The starting design is an antibody Fv modelled against small ribosomal subunit protein bS16 from the Microgenomates group. Structures and binding outcomes here are all predicted, and none is measured.

Target: MLKIKLAPHGKKGDIQYRIVVAEENSKITGRWIDHLGFYRPRTKELVVDESEVKRWISLGAQPTEKIRRLLKIH

Starting Fv: VH: EVQLVESGGGLVQPGGSLRLSCAASGFTLLKYRIHWVRQAPGKGLEWVASIYKPIGRESYADSVKGRFTISADTSKNTAYLQMNSLRAEDTAVYYCARLERDDDGYDRGMAYWGQGTLVTVSS VL: DIQMTQSPSSLSASVGDRVTITCRASQSIGNYLAWYQQKPGKAPKLLIYSTDTLQSGVPSRFSGSRSGTDFTLTISSLQPEDFATYYCQQYVLRALTFGQGTKVEIK

Predicted starting complex, target first:
Amino acid sequence: MLKIKLAPHGKKGDIQYRIVVAEENSKITGRWIDHLGFYRPRTKELVVDESEVKRWISLGAQPTEKIRRLLKIH
Amino acid sequence: EVQLVESGGGLVQPGGSLRLSCAASGFTLLKYRIHWVRQAPGKGLEWVASIYKPIGRESYADSVKGRFTISADTSKNTAYLQMNSLRAEDTAVYYCARLERDDDGYDRGMAYWGQGTLVTVSS
Amino acid sequence: DIQMTQSPSSLSASVGDRVTITCRASQSIGNYLAWYQQKPGKAPKLLIYSTDTLQSGVPSRFSGSRSGTDFTLTISSLQPEDFATYYCQQYVLRALTFGQGTKVEIK
């Protein structure tokens, strides 16, 4: 089952997340199928390909609860 | 050895069509996102289109949407750019390039480029 | 679309000079920025990706840095082979954008 989730992707000690499509059982960063954007909690910077998110959802990918809140998806 | 070779450029009148090819060797095209990037004479680089075949995803610059179609034939290890309704401003050298991405999904820019093929759109 | 504004458009420098090229993004792009070198009649060559990571085989005189949405390519001591045009490029999403280019010329 495919998931849309936050994957840790920090650089120089700055916490960042990539927004990714990955298999449900992927526990290690870097096993994602594709990336859809990034999120930096400290500054609330959010860059996302919303059309690609919608496309993956239509193909059966399930956003995590964190992603649903972040992108305001039901 | 990773190589990309473009072909199919030439002289065409406005309103005409051309199909460019990007033949890949030394790697499986299916595993990578392939980009077309063009450069008008004396001008800078302009992204045109990309394809990531495993997920069937194509993307286009606004300047070419509706006129250009990117595709790939994995059995021939080749990407294509079908260019229709060509205009003088489409005159450029067209490069194909491979987006580098490690197993962790980190993008590394485009390290492998072809040598380009010239498209000239003129009366 | 994410616009990349590159400056200067050209500069003249001598061998041994420190050269600085700047690129500004119109919105946040995180660290998803690459620098390319291009010589006449040749395809672009990747120099730096992820803002500051040197591509394999690129000399250490090249470096990259970031302050917010401003990105800088620095050549610490210009060499004869460094006279070329340089481009920044964002790759935060699938639609890529290049800066307009900076031509580095011999003085």
């Amino acid at each position: 089952m495919l998931k849309i989730k936050l994957a840790p992707h920090g650089k120089k000690g700055d916490i960042q997340y990539r927004i990714v499509v990955a298999e449900e059982n992927s526990k290690i960063t870097g096993r994602w199928i594709d990336h859809l954007g990034f999120y930096r909690p400290r500054t609330k910077e959010l860059v996302v390909d919303e059309s690609e998110v919608k496309r993956w959802i239509s193909l059966g990918a399930q956003p995590t609860e964190k992603i649903r809140r972040l992108l305001k998806i039901h | 050895e990773v190589q990309l070779v473009e072909s199919g450029g030439g002289l065409v009148q406005p309103g005409g069509s051309l199909r460019l090819s990007c033949a890949a060797s030394g790697f499986t095209l299916l595993k990578y996102r392939i980009h077309w990037v063009r450069q008008a004479p004396g001008k800078g680089l302009e992204w045109v289109a990309s394809i990531y075949k495993p997920i069937g995803r194509e993307s286009y610059a606004d300047s070419v949407k509706g006129r250009f179609t990117i595709s790939a034939d994995t059995s021939k290890n080749t990407a294509y750019l079908q260019m229709n309704s060509l205009r003088a401003e489409d005159t450029a050298v067209y490069y194909c390039a491979r987006l580098e991405r490690d197993d962790d999904g980190y993008d590394r820019g485009m390290a492998y480029w072809g040598q380009g093929t010239l498209v000239t759109v003129s009366s | 679309d994410i616009q990349m504004t590159q400056s200067p458009s050209s500069l003249s420098a001598s061998v041994g000079d420190r050269v600085t090229i700047t690129c500004r993004a119109s919105q946040s792009i995180g660290n998803y920025l690459a620098w390319y070198q291009q010589k006449p009649g040749k395809a672009p060559k990747l120099l730096i990706y992820s803002t500051d990571t040197l591509q394999s085989g690129v000399p250490s005189r090249f470096s990259g840095s970031r302050s917010g949405t401003d990105f800088t390519l620095t050549i610490s001591s210009l060499q004869p082979e460094d006279f070329a045009t340089y481009y920044c490029q964002q790759y935060v999403l699938r639609a890529l954008t290049f800066g307009q280019g900076t031509k580095v010329e011999i003085k």

H: and L: mark the heavy and light chains, numbered sequentially, and unprefixed residues are the target's. The Fv sits across the target's strands and an adjoining helix. H:Arg33 pairs with Asp34, H:Asp107 with Arg18, and L:Arg94 with Asp49 and Glu52, while L:Tyr32 lies against His9, Arg18 and Phe38. Each round mutates the template, the best design so far.

Round 1 combines H:D104T, L:S28I and L:Y32Q, and the variant is predicted to be a severely compromised binder. No reliable pose emerges. H:Asp104 only grazed the target, but L:Ser28 hydrogen-bonded to Glu45 and L:Tyr32 to His9. Losing the serine hydroxyl or the broad tyrosine ring could be responsible.

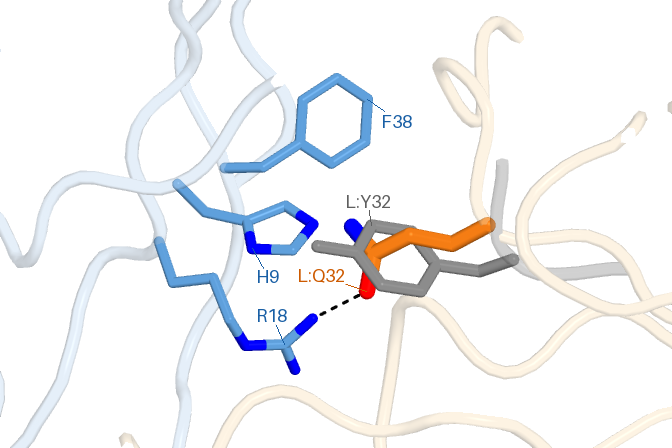
L:Y32Q near His9, Arg18 and Phe38, with the old side chain gray, the new one orange and target residues blue. These views use one predicted model apiece and draw its polar contacts as dashes; the text counts only contacts that most of the models share.

In round 2, H:Y52F with H:R101K leaves predicted affinity far below the template's. H:Tyr52 had marginal contact with Ile33, and H:Arg101 hydrogen-bonded to the Trp32 backbone. Both mutations are conservative, yet the complex cannot be placed with confidence, and the contacts do not say why.

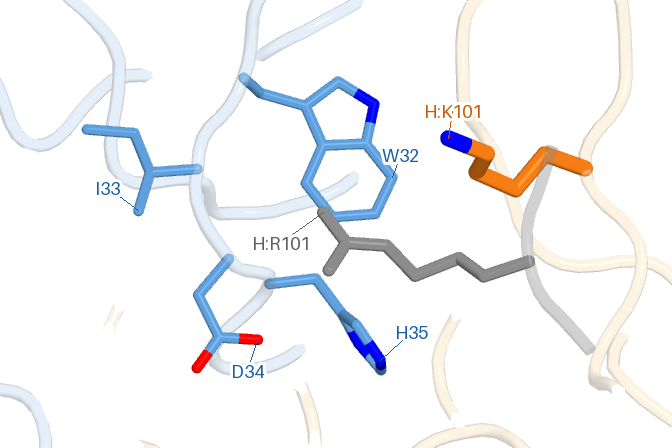
H:R101K near Trp32, Ile33, Asp34 and His35.

Binding after H:K31N, in round 3, is predicted to be about unchanged, so the template stays. Neither side chain holds a steady contact from this CDR-H1 position. Elsewhere the salt bridge from L:Asp52 to Lys11 disappears, which suggests that it is dispensable.

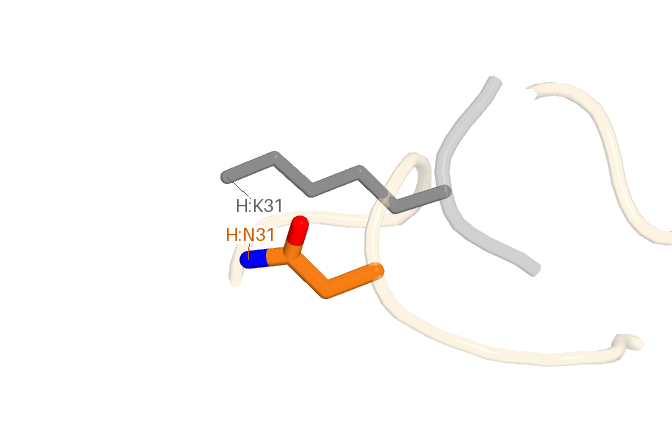
H:K31N, with no target residue close enough to draw.

Given L:D52K in round 4, the model expects greatly diminished binding. The CDR-L2 aspartate that paired with Lys11 becomes a positive residue, and no dependable pose remains. Since round 3 tolerates losing that bridge, repulsion is the likelier cause.

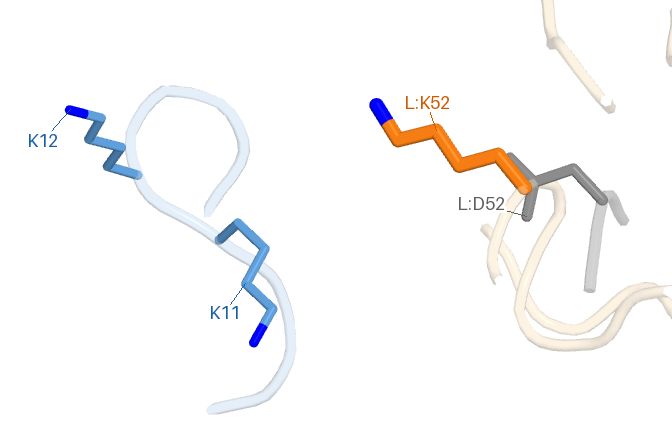
L:D52K near Lys11 and Lys12.

The round 5 variant, with H:R33K, H:G105H and L:R94Y, is modelled as a badly compromised binder. Its pose is unresolved. Tyrosine cannot replace the salt bridges of L:Arg94, lysine offers Asp34 a different geometry, and histidine adds bulk beside Trp32. Any of these could contribute.

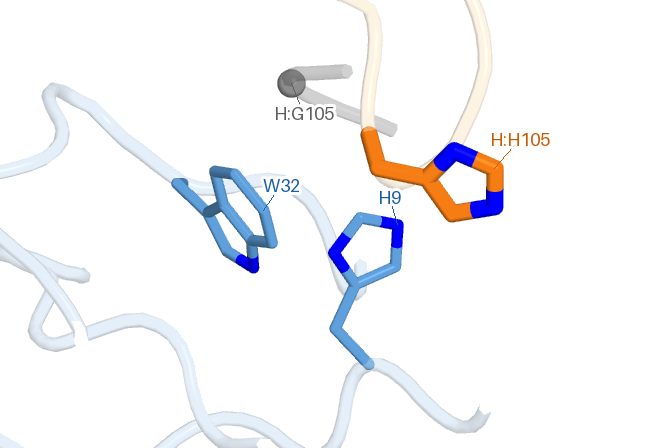
H:G105H near His9 and Trp32.

Round 6 pairs H:G105I with L:Y32R, and predicted affinity falls below the template's. H:Ile105 finds no steady contact. L:Arg32 keeps the packing on Phe38 but gives up His9 and Arg18, plausibly because a cation is unwelcome beside the latter. The pose shifts, and H:Tyr106 comes away from Trp32.

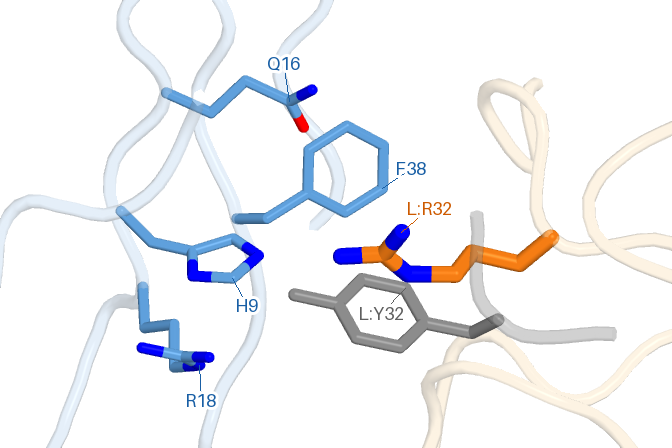
L:Y32R near His9, Gln16, Arg18 and Phe38.

After L:Y32L and L:L93I in round 7, computed binding is sharply reduced. No credible pose is found. Leucine lacks the ring and hydroxyl of L:Tyr32, while isoleucine reshapes the CDR-L3 side chain that rested on Val47 and Asp49. Their effects cannot be separated here.

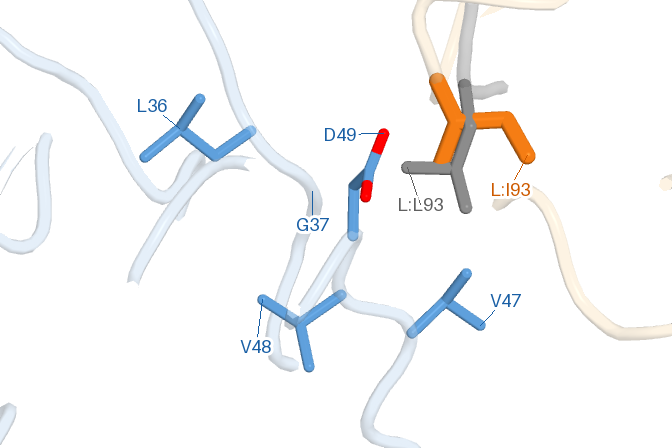
L:L93I near Leu36, Gly37, Val47, Val48 and Asp49.

With H:D107I in round 8, the model expects diminished binding. Isoleucine packs against Arg18, but the aspartate's salt bridge to it and hydrogen bond to His35 are gone. L:Tyr32 also moves its hydrogen bond from His9 to Arg18. This CDR-H3 position appears to need charge pairing more than nonpolar contact.

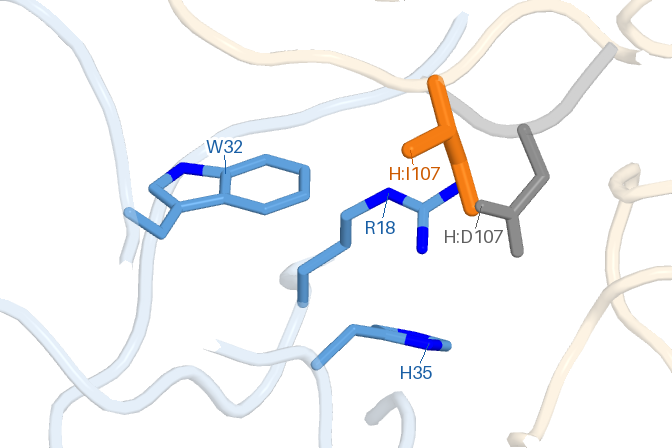
H:D107I near Arg18, Trp32 and His35.

Variant L:L93V, in round 9, is predicted to be a much poorer binder. Leucine reached Val47 and Asp49, whereas valine yields no trustworthy pose. The shorter side chain may fail to span the gap, although that hardly explains so large an effect.

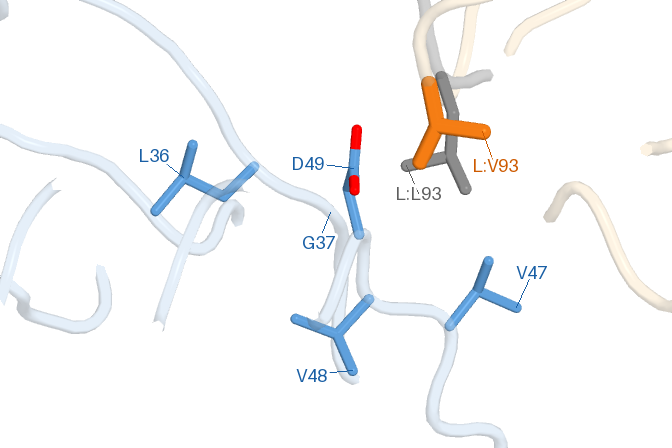
L:L93V near Leu36, Gly37, Val47, Val48 and Asp49.

Round 10 brings H:R57H, H:Y106F and L:G30S, and predicted affinity improves over the template. H:Arg57 paired with Glu52 but crowded the like-charged Arg55. Histidine hydrogen-bonds to Glu52 and packs on Trp56, probably with less repulsion. H:Phe106 extends its packing from His9 and Trp32 to Ala7 and Arg18, and L:Ser30 supplies a hydrogen bond to Gln16 where glycine barely made contact. H:Tyr52 settles onto Ile33, while L:Leu93 leaves Val47. The three mutations share the credit and enter the template together.

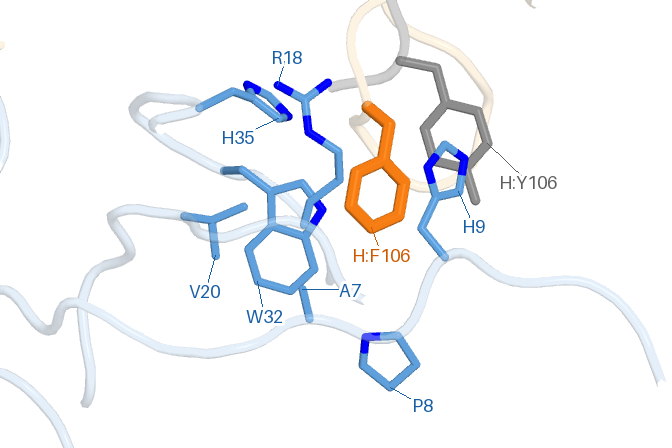
H:Y106F near Ala7, His9, Arg18 and Trp32.

Binding after H:I55V and H:R101N, in round 11, is predicted to improve. H:Val55 keeps Trp56 and trades Ile33 for Leu2. In this template H:Arg101 sits near the target's Arg31, and neutral asparagine replaces that likely repulsion with a hydrogen bond and packing. Along CDR-H3, H:Gly105 gains a backbone-to-backbone hydrogen bond with Trp32, and H:Asp107 regains its bridge to Arg18. Both mutations are carried forward, with their separate contributions unknown.

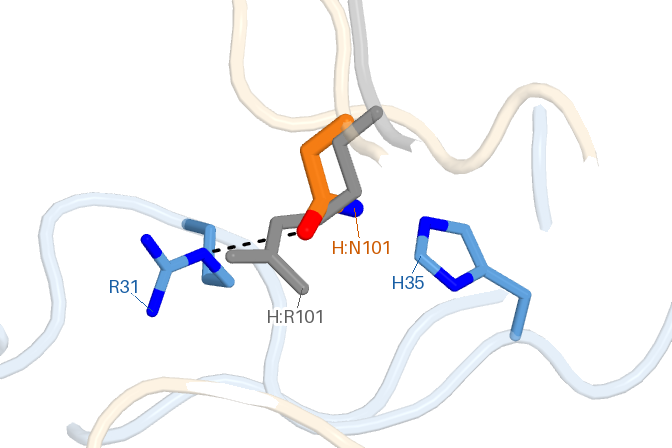
H:R101N near Arg31 and His35.

Given H:G105Q and L:Q27V in round 12, the model expects far weaker binding. L:Gln27 only brushed Val47, and neither new residue holds a steady contact. The backbone bond to Trp32 is lost, along with the hold of H:Phe106 on His9 and H:Asp107 on His35. Glycine may permit a loop shape that larger residues disturb, which also fits rounds 5 and 6, though it is never mutated alone.

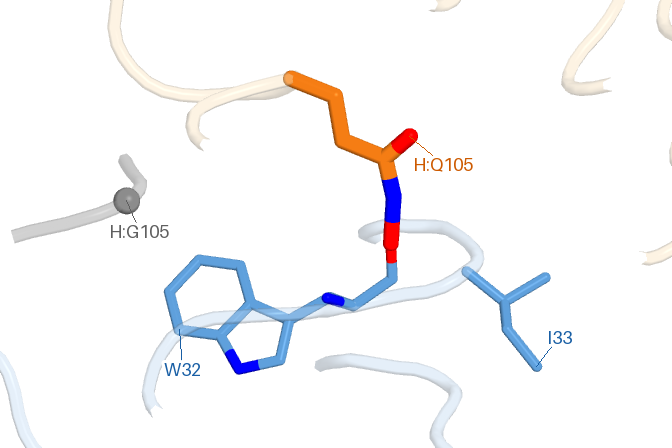
H:G105Q near Trp32 and Ile33, with the old binder laid onto the new pose.

The round 13 variant carries H:K31R, L:S30Y and L:Y32G and is computed to be a compromised binder. H:Arg31 keeps a backbone hydrogen bond to the target's Arg31 but brings like charges together. L:Tyr30 packs on Gln16, Phe38 and Arg40 without serine's hydrogen bond, and L:Gly32 abandons the tyrosine's contacts. Arg18 also loses its bonds to H:Asp107 and the CDR-L3 backbone. A ring at L:30 apparently does not make up for these losses.

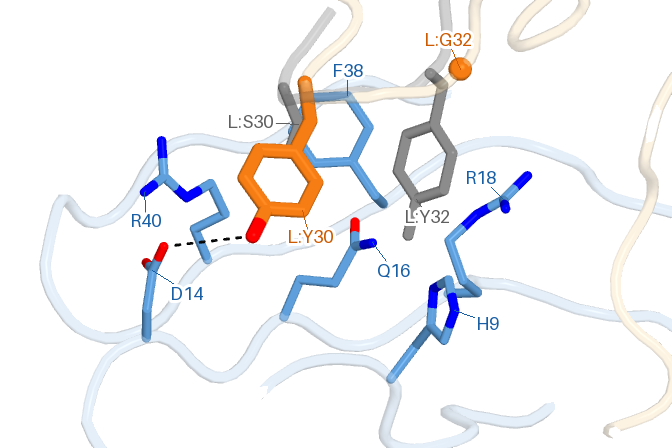
L:S30Y and L:Y32G near His9, Gln16, Arg18, Phe38 and Arg40.

In round 14, H:Y52N lowers predicted affinity relative to the template. Asparagine exchanges packing on Ile33 for a hydrogen bond to its backbone. Nearby, H:Val55 leaves Trp56, and H:His57 hydrogen-bonds to Arg55 in place of Glu52 and Trp56. Tyrosine may help brace CDR-H2 against the helix, though round 2 leaves open whether a ring alone suffices.

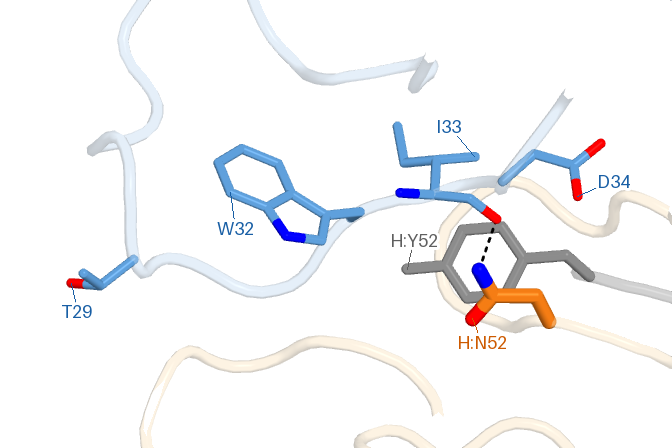
H:Y52N near Thr29, Trp32, Ile33 and Asp34.

Binding after L:L93I, in round 15, is predicted to improve, and the mutation is kept. Leucine now lies on Val48 and Asp49, while isoleucine touches only Asp49, so the contacts do not explain the gain. The same mutation was part of the setback in round 7, where the loss of L:Tyr32 or the earlier template may have made the difference.

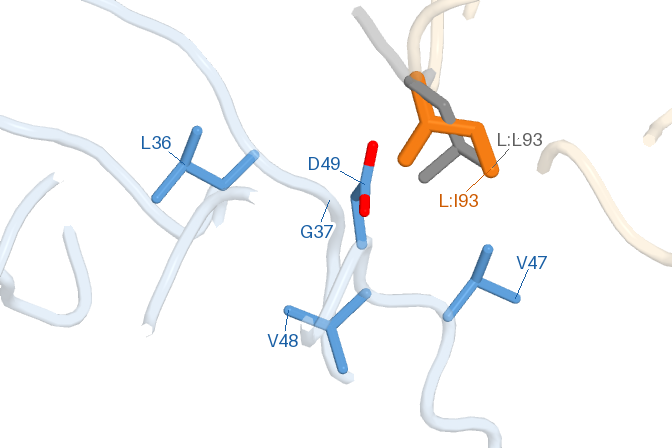
L:L93I near Leu36, Gly37, Val47, Val48 and Asp49.

The best design overall comes from round 15 and carries H:I55V, H:R57H, H:R101N, H:Y106F, L:G30S and L:L93I. It has a confidently modelled interface and is predicted to bind far better than the start.

Final Fv: VH: EVQLVESGGGLVQPGGSLRLSCAASGFTLLKYRIHWVRQAPGKGLEWVASIYKPVGHESYADSVKGRFTISADTSKNTAYLQMNSLRAEDTAVYYCARLENDDDGFDRGMAYWGQGTLVTVSS VL: DIQMTQSPSSLSASVGDRVTITCRASQSISNYLAWYQQKPGKAPKLLIYSTDTLQSGVPSRFSGSRSGTDFTLTISSLQPEDFATYYCQQYVIRALTFGQGTKVEIK

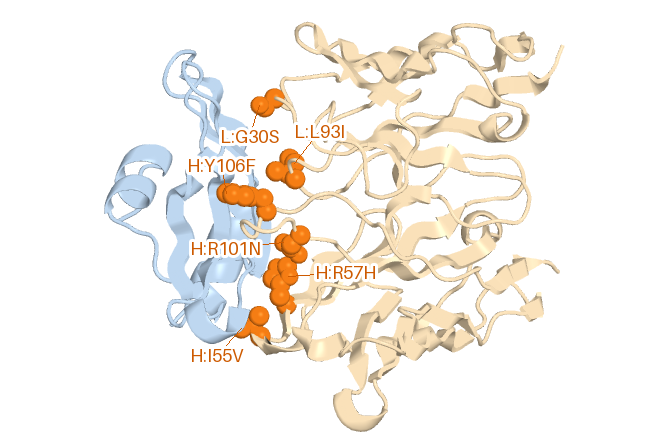
The final complex, with the target pale blue, the binder pale orange and side chains that differ from the start as orange spheres.

The predictions favor a binder that surrounds Arg18 with an acidic side chain at H:107, backbone hydrogen bonds from L:Tyr91 and L:Val92, and aromatic rings at L:32 and H:106. Those rings also cover His9, Phe38 and Trp32. Every variant lacking L:Tyr32 or H:Gly105 fares worse, though always with other mutations present. The acidic Asp34 and Glu52 are met by H:Arg33 and L:Arg94, and Gln16 by a small polar residue at L:30.

Toward Ile33 and the helix, the favored set is tyrosine at H:52, a compact hydrophobic residue at H:55 and histidine at H:57. Neutral asparagine suits H:101 beside Arg31. L:93 is sensitive to shape, with isoleucine preferred in the final context and valine poor in the starting one. The predictions argue against placing positive charge opposite Lys11, most clearly, and probably opposite Arg18, Arg31 and Arg55 as well. They also disfavor giving up the H:107 salt bridge or the H:52 ring for a contact of another kind.